Minibinder variants against a Bacteroidota pilus formation protein

The target was the pilus formation protein N-terminal domain-containing protein from Bacteroidota.

Target sequence: MKKKSIYLFFLLLAGASLIACDKDDAETNLTFDKNTITLSVDETDTVKVSGGSTPYTAVESDATVVDATVSSAKIAVKGLKVGNTTIKVTDKNGVNATFAVKVEE

Starting binder sequence: SEALLEALLRASFDNIVDVALREGPPGDQEIVRLLKEIGRNMARILENEDEMEKNAREIARLIKKLADKLPGSSYMQMAKRAADALLN

Predicted complex (target, then binder):
């Protein structure tokens, strides 16, 4: 009954993507000690970030697969569910970079 | 269909995260907290469709709080208006 309104809500949020950002660019100032990590479910690992200007923030692309927490220059990543995702780390000036996470059985 | 819903939630979350972190105050932990709460509620929709409306309404409330921290973001102000419409 209310499912149509809910789908419309998310469609608006998804479809208003004005940012066709294909930049990617190789030109980031942020460096990770590991560009890919692999975890088991419930395992935690840490990725260190360097470069750019502090402070950093980190948000996982798929919060169902991992949980990322920042403490100073360390990104603690906990595996939640089997899958693959990325974590975007952003510095004070909006410079960002991503690293990949694979969560396995 | 469930695949459509998952695609919409994924794209919505990616847009919200990208805008909030690019346009918000740097290092704002409340923005990060709100983004993570939004993601968790989206996961609950996928895991438990019986509570889809409850979790969608909570996402809408979280988006309004996030948009209030981003008054200059056109995307977030549009998201706030959509959230208001859902919550009515």
């Amino acid at each position: 009954m209310k499912k149509k309104s809910i789908y419309l809500f998310f469609l608006l949020l998804a479809g208003a993507s004005l940012i066709a950002c294909d930049k990617d660019d190789a030109e980031t100032n942020l460096t990770f000690d590991k560009n890919t990590i692999t975890l088991s479910v419930d395992e935690t690992d840490t990725v260190k970030v360097s470069g750019g200007s502090t402070p950093y923030t980190a948000v996982e692309s798929d919060a169902t697969v991992v949980d990322a927490t920042v403490s100073s220059a360390k990104i603690a990543v906990k595996g939640l569910k089997v899958g693959n995702t990325t974590i975007k780390v952003t510095d004070k000036n909006g410079v960002n970079a991503t690293f990949a996470v694979k969560v396995e059985e | 269909s469930e695949a459509l819903l998952e695609a919409l939630l994924r794209a919505s979350f990616d847009n919200i995260v990208d805008v909030a972190l690019r346009e918000g105050p740097p290092g704002d932990q409340e923005i990060v907290r709100l983004l993570k709460e939004i993601g968790r509620n989206m996961a609950r929709i996928l895991e438990n469709e019986d509570e889809m409306e409850k979790n969608a309404r909570e996402i809408a409330r979280l988006i309004k709080k996030l948009a209030d921290k981003l008054p200059g973001s056109s995307y977030m102000q549009m998201a706030k208006r959509a959230a208001d419409a859902l919550l009515n």

All structures and binding effects described here were predicted by computation, not measured in the laboratory.

The first variant combined Gly27→Lys, Ile45→Leu and Leu86→Val in the binder, and predicted binding was weaker than for the starting design. Ile45 in helix 2 had rested against target Phe10, and Leu86 in helix 4 against target Ser5, Ile6 and Phe9, while loop residue Gly27 only grazed the target. The variant could not be placed reliably, and no single change could be blamed.

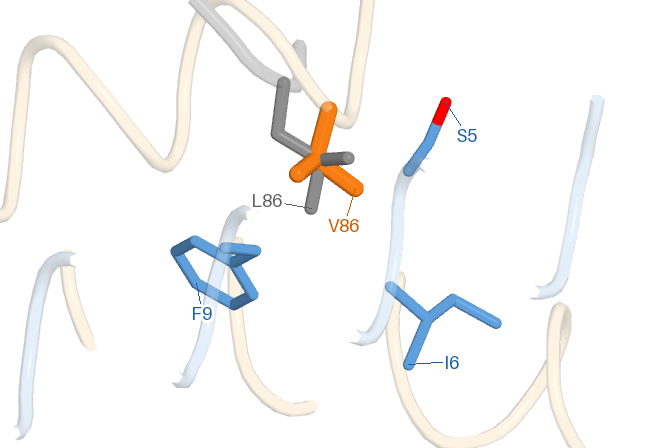
Leu86→Val near target Ser5, Ile6 and Phe9, with the old side chain gray, the new one orange and target residues blue. Throughout, dashed lines are the polar contacts of just the one model drawn; the description keeps to bonds found in a majority of the models.

Arg10→Leu with Leu86→Phe was predicted to be deleterious, so the starting design remained the current lead. Arg10 in helix 1 had only brushed target Ser61, and the variant had no dependable bound arrangement. Position 86 may suit leucine better than a smaller or bulkier side chain, but neither replacement was tested alone.

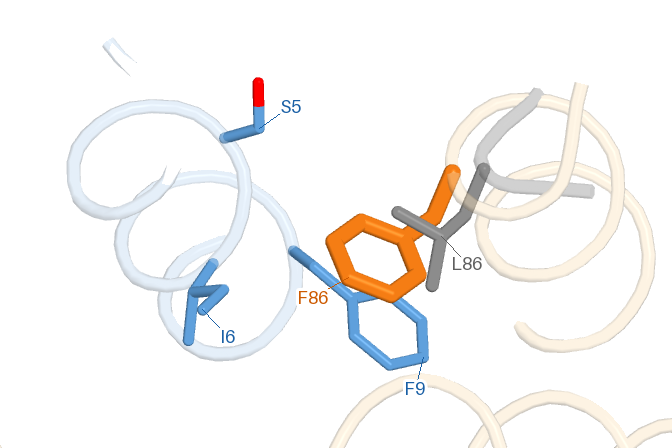
Leu86→Phe near target Ser5, Ile6 and Phe9.

Asp28→His made the binder much less likely to bind, by the model. This loop aspartate had no consistent contact with the target, yet the variant could not be positioned with confidence. The contacts did not explain the loss.

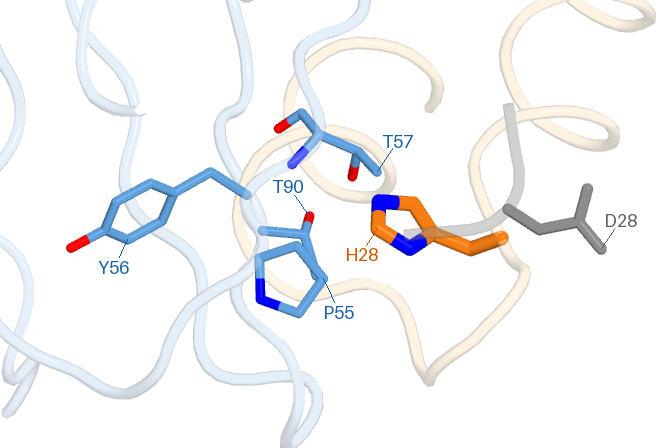
Asp28→His laid onto the earlier pose, near target Pro55, Tyr56, Thr57 and Thr90.

With Leu5→Phe, Leu8→Pro and Gly72→Lys, the modelled interaction got stronger, and this variant became the current lead. In helix 1, Leu5 had met only target Tyr7, whereas Phe5 also reached target Lys3 and Ile6. Position 8 exchanged target Leu11 for Tyr7 and Phe10, and loop position 72 stayed out of steady contact. Binder Glu49 also gained a salt bridge to target Lys3. Wider coverage of the target's largely hydrophobic N-terminal helix may have outweighed contacts lost elsewhere, though the changes were not separated.

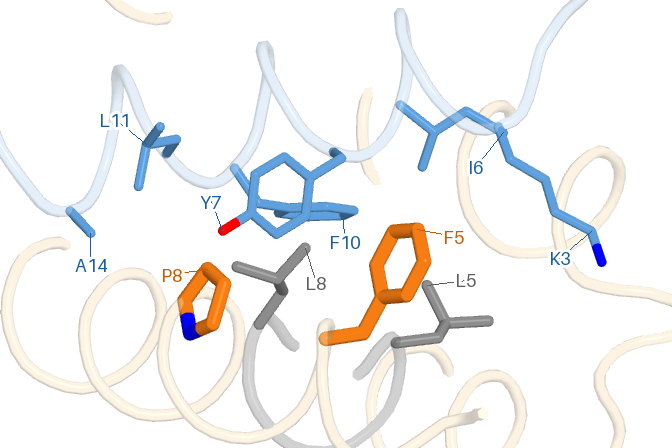
Leu8→Pro and Leu5→Phe near target Lys3, Ile6, Tyr7, Phe10 and Leu11.

Pro8→Ile, Ser12→Gly and Met78→Asn together weakened predicted binding. Ile8 lay against target Phe10, Leu11 and Leu18, but Gly12 lacked the serine's hydrogen bonds to the backbone of target Phe10 and Ala14. In helix 4, Met78 had covered target Leu12 and Leu13, whereas polar Asn78 scarcely reached the former. Either loss could have contributed.

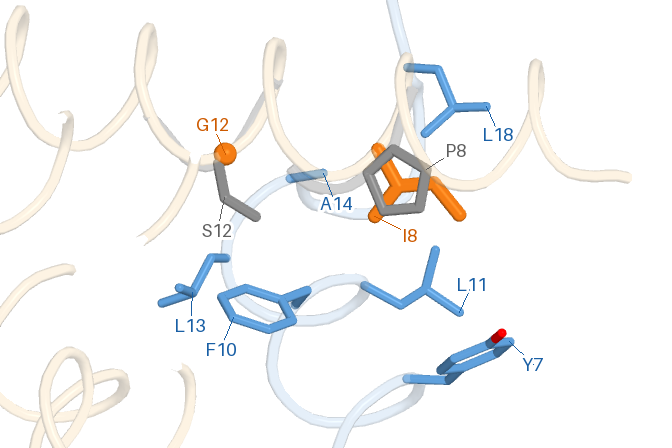
Pro8→Ile and Ser12→Gly near target Tyr7, Phe10, Leu11, Leu13, Ala14 and Leu18.

For Leu9→Lys, Asp18→Ala and Ala56→Leu, predicted binding was much weaker. Lys9 kept the contact with target Phe10 but brought charge to a nonpolar patch, and Ala18 gave up the salt bridge to target Lys88. In helix 3, Leu56 reached target Met1 as well as Ile6, while binder Ile59 and Ile63 lost target Phe10 and Phe9, respectively. Any of the three changes might have been costly.

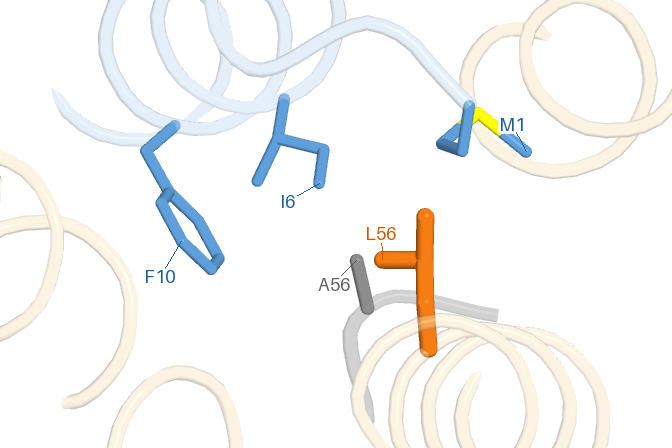
Ala56→Leu near target Met1, Ile6 and Phe10.

Ala43→Met was predicted to be beneficial and was carried into the current lead. The alanine in helix 2 had hardly reached target loop residues Asp62 and Thr64, whereas methionine settled against both. Its longer, flexible side chain probably filled a gap there. Binder Ser12 also regained contact with target Leu13.

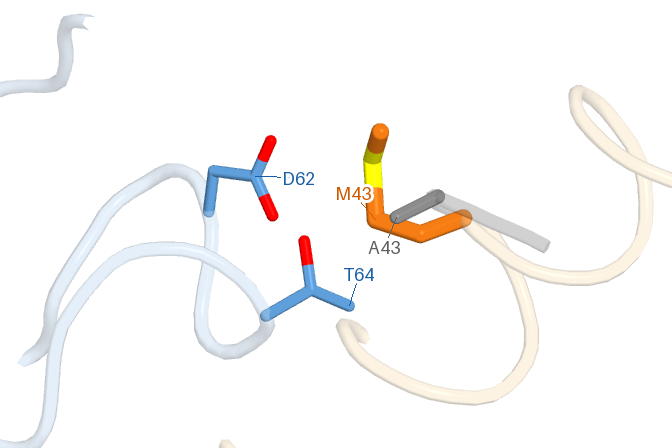
Ala43→Met near target Asp62 and Thr64.

Lys36→Trp with Ala82→Leu made the modelled interaction much weaker. Lys36 in helix 2 had formed a salt bridge to target Glu60 and a hydrogen bond to the backbone of target Ala68. The binder shifted, placing Trp36 by target Thr36, Ile37 and Ala100 to Lys102, and binder Asp18 lost its salt bridge. Leu82 in helix 4 added target Leu12 and Leu13 to the alanine's contact with Phe9, which apparently could not compensate.

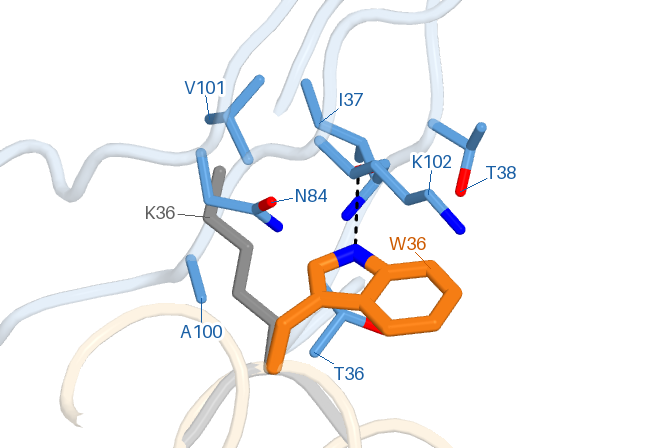
Lys36→Trp with the old binder laid onto the new pose, near target Thr36, Ile37, Ala100, Val101 and Lys102.

After Phe13→Ile, the model rated binding far less likely. The aromatic ring in helix 1 had leaned on Val59 in a target strand, and the variant found no convincing placement. Hydrophobicity alone seemed insufficient, suggesting that the ring's size or flat shape mattered.

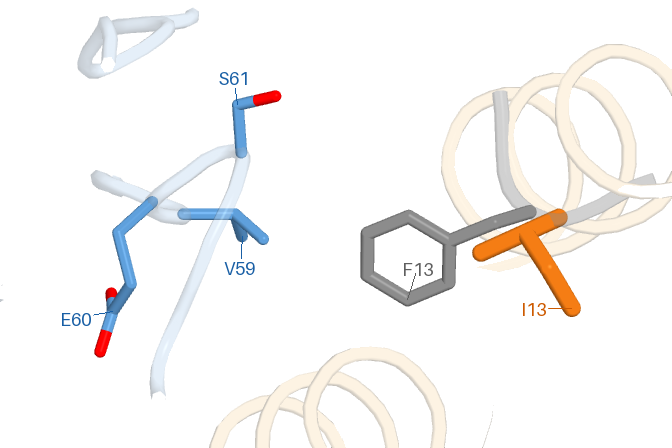
Phe13→Ile near target Val59, Glu60 and Ser61.

Leu35→Glu was predicted to be strongly deleterious. Leu35 in helix 2 had made only a glancing contact with target Val59, yet the variant's binding mode was uncertain. A carboxylate may have been poorly tolerated beside that valine, or may have disturbed the binder's own packing.

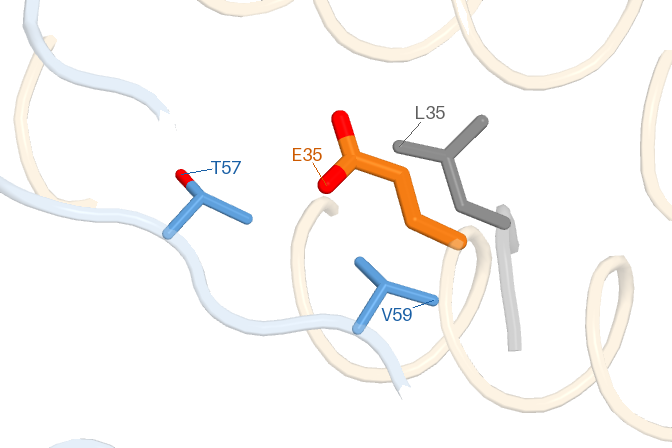
Leu35→Glu near target Thr57 and Val59.

Leu9→Ile and Ala11→Trp gave stronger predicted binding, and both joined the current lead. These helix 1 positions kept their respective target partners, Phe10 and Ala14, while binder Ala83 lost contact with target Phe9. Tryptophan may have buried more surface, or isoleucine may have fitted more closely, but the contacts did not settle the cause.

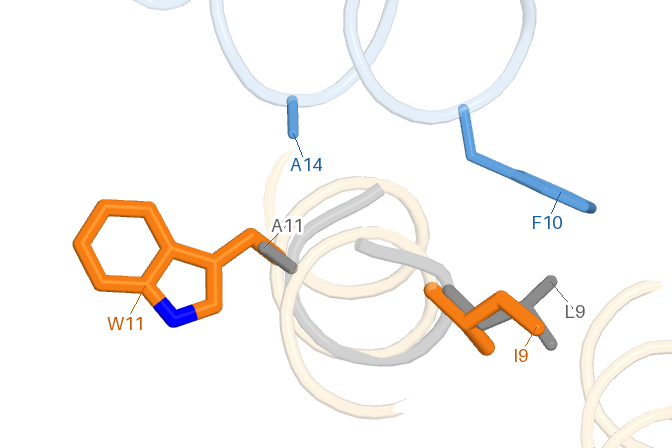
Ala11→Trp and Leu9→Ile near target Phe10 and Ala14.

Asp14→Asn was predicted to be neutral and was not kept. The aspartate in helix 1 had been in marginal contact with target Lys88, and asparagine formed a hydrogen bond to it. That bond may simply have offset a lost charge attraction.

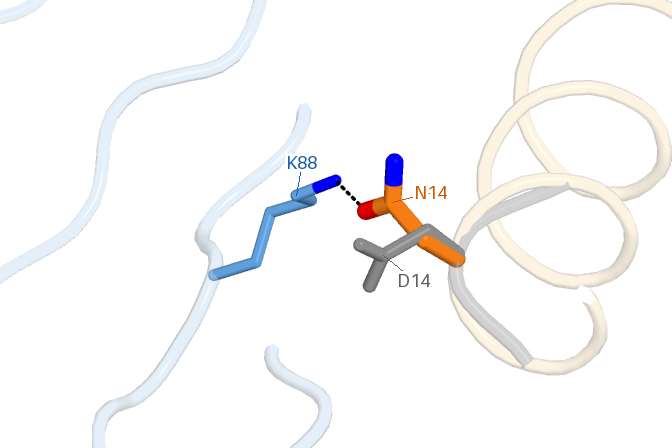
Asp14→Asn near target Lys88.

With Pro26→Phe, predicted binding became much weaker. The proline in the binder's loop had nestled against target Pro55 and Lys92, and no reliable complex emerged without it. Its compact, rigid ring may have shaped the loop in a way that bulky phenylalanine could not.

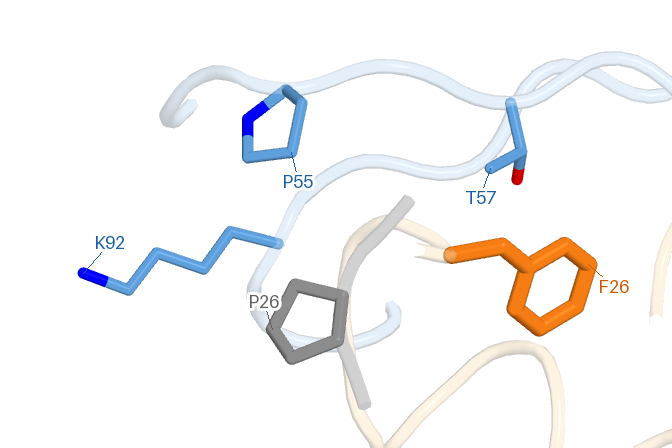
Pro26→Phe laid onto the earlier pose, near target Pro55, Thr57 and Lys92.

Combining Asp14→Asn, Lys64→Leu and Leu70→Ile left the modelled interaction about the same, and the current lead stood. Asn14 again hydrogen-bonded to target Lys88. Position 64 in helix 3 and loop position 70 made no lasting target contact before or after, and binder Ile59 replaced Ile63 against target Phe9.

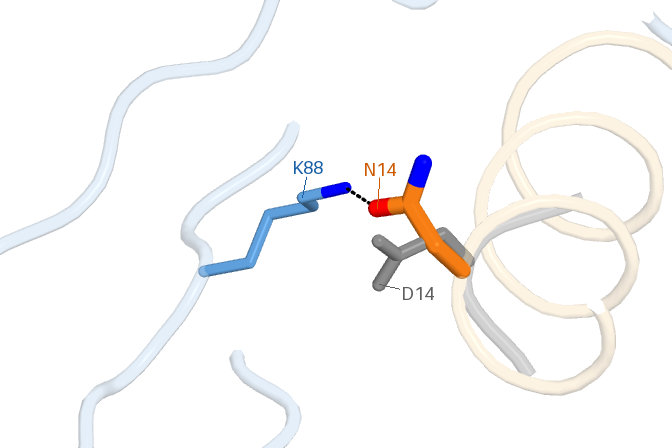
Asp14→Asn beside target Lys88.

The variant with Leu4→Phe, Phe13→Asp and Asp18→Glu was much less likely to bind, by the model. In helix 1, Leu4 had touched target Tyr7, Phe13 had covered target Val59 and Ser61, and Asp18 had paired with target Lys88. No trustworthy placement remained. Losing the ring at position 13 was a plausible cause, given the isoleucine result, though the other changes may have contributed.

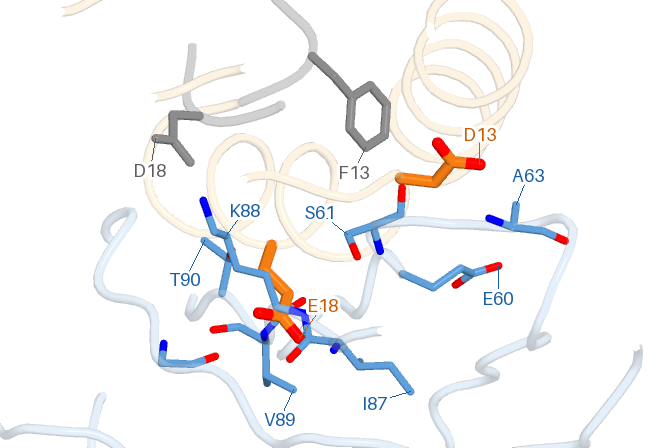
Phe13→Asp and Asp18→Glu laid onto the earlier pose, near target Glu60, Ser61, Lys88 and Thr90.

Ser12→Ile greatly weakened the modelled interaction. Isoleucine sat against target Phe10, Leu13 and Ala14 but had no hydroxyl to hydrogen-bond to the target backbone. Binder Phe5 lost target Ile6, and binder Pro8 lost target Tyr7 and Phe10, suggesting that the extra bulk disturbed the fit of helix 1. New contacts, including a salt bridge from binder Asp14 to target Lys88, did not make up the difference.

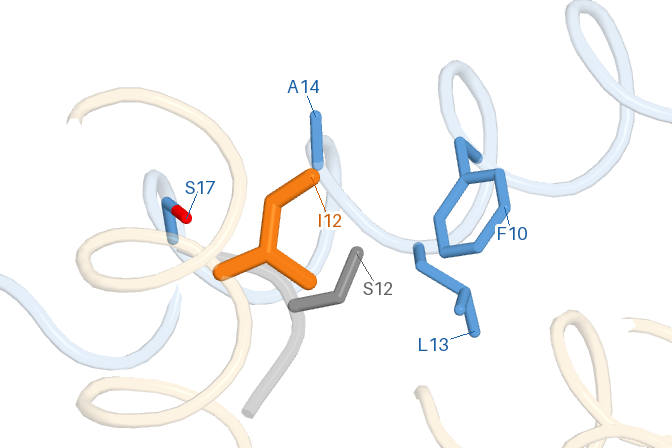
Ser12→Ile near target Phe10, Leu13, Ala14 and Ser17.

Lys36→Glu was predicted to be highly deleterious. The lysine had lain along target Val59 and Glu60, pairing with the latter and hydrogen-bonding to the backbone of target Ala68. The variant had no well-defined bound position. Charge repulsion may have played a part, but the earlier tryptophan variant also pointed to the loss of lysine's polar bonds.

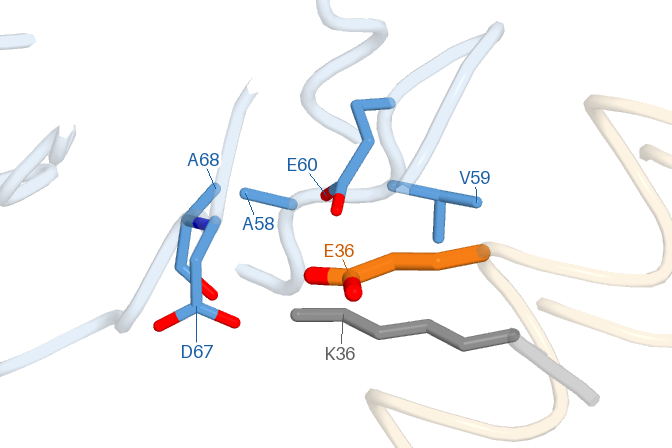
Lys36→Glu near target Val59, Glu60, Asp67 and Ala68.

The best design overall carried Leu5→Phe, Leu8→Pro, Leu9→Ile, Ala11→Trp, Ala43→Met and Gly72→Lys. Its predicted binding was much stronger than that of the starting design, and its interface was modelled with confidence.

Final binder sequence: SEALFEAPIRWSFDNIVDVALREGPPGDQEIVRLLKEIGRNMMRILENEDEMEKNAREIARLIKKLADKLPKSSYMQMAKRAADALLN

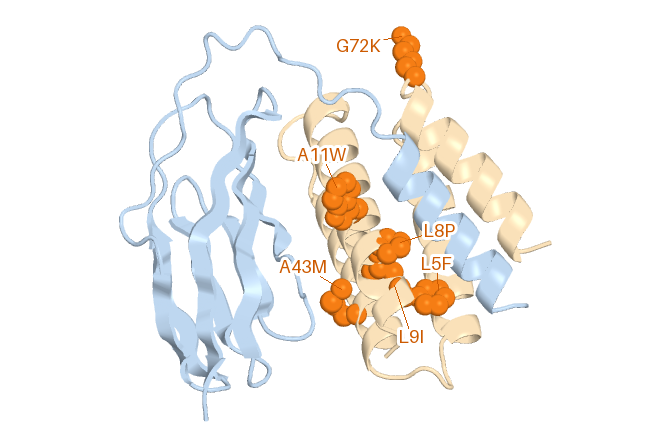
The final complex, with the target pale blue, the binder pale orange and side chains that differ from the start as orange spheres.

Overall, the predictions favored a hydrophobic surface around the target's N-terminal helix, especially its Ile6, Tyr7, Phe9, Phe10 and Leu13. The binder supplied this with Phe5, Pro8, Ile9 and Trp11, all introduced in combinations, supported by Ile45, Tyr75, Met78 and Leu86. Within that surface, small, polar Ser12 was preferred, bonding to the target backbone alongside binder Asn15 and Tyr75.

Against the target's strands and loops, the predictions favored an aromatic ring at binder position 13 by target Val59, lysine at 36 opposite target Glu60, and methionine at 43 by target Asp62. They also favored keeping binder Pro26, Asp28 and Leu35. Binder Asp18 paired with target Lys88, although its value was never isolated, and position 14 accepted aspartate or asparagine. The changes to avoid, by the model, were a bulky nonpolar residue at 12, loss of the ring at 13, an acid at 35 or 36, and aromatic replacements at loop positions 26 and 28.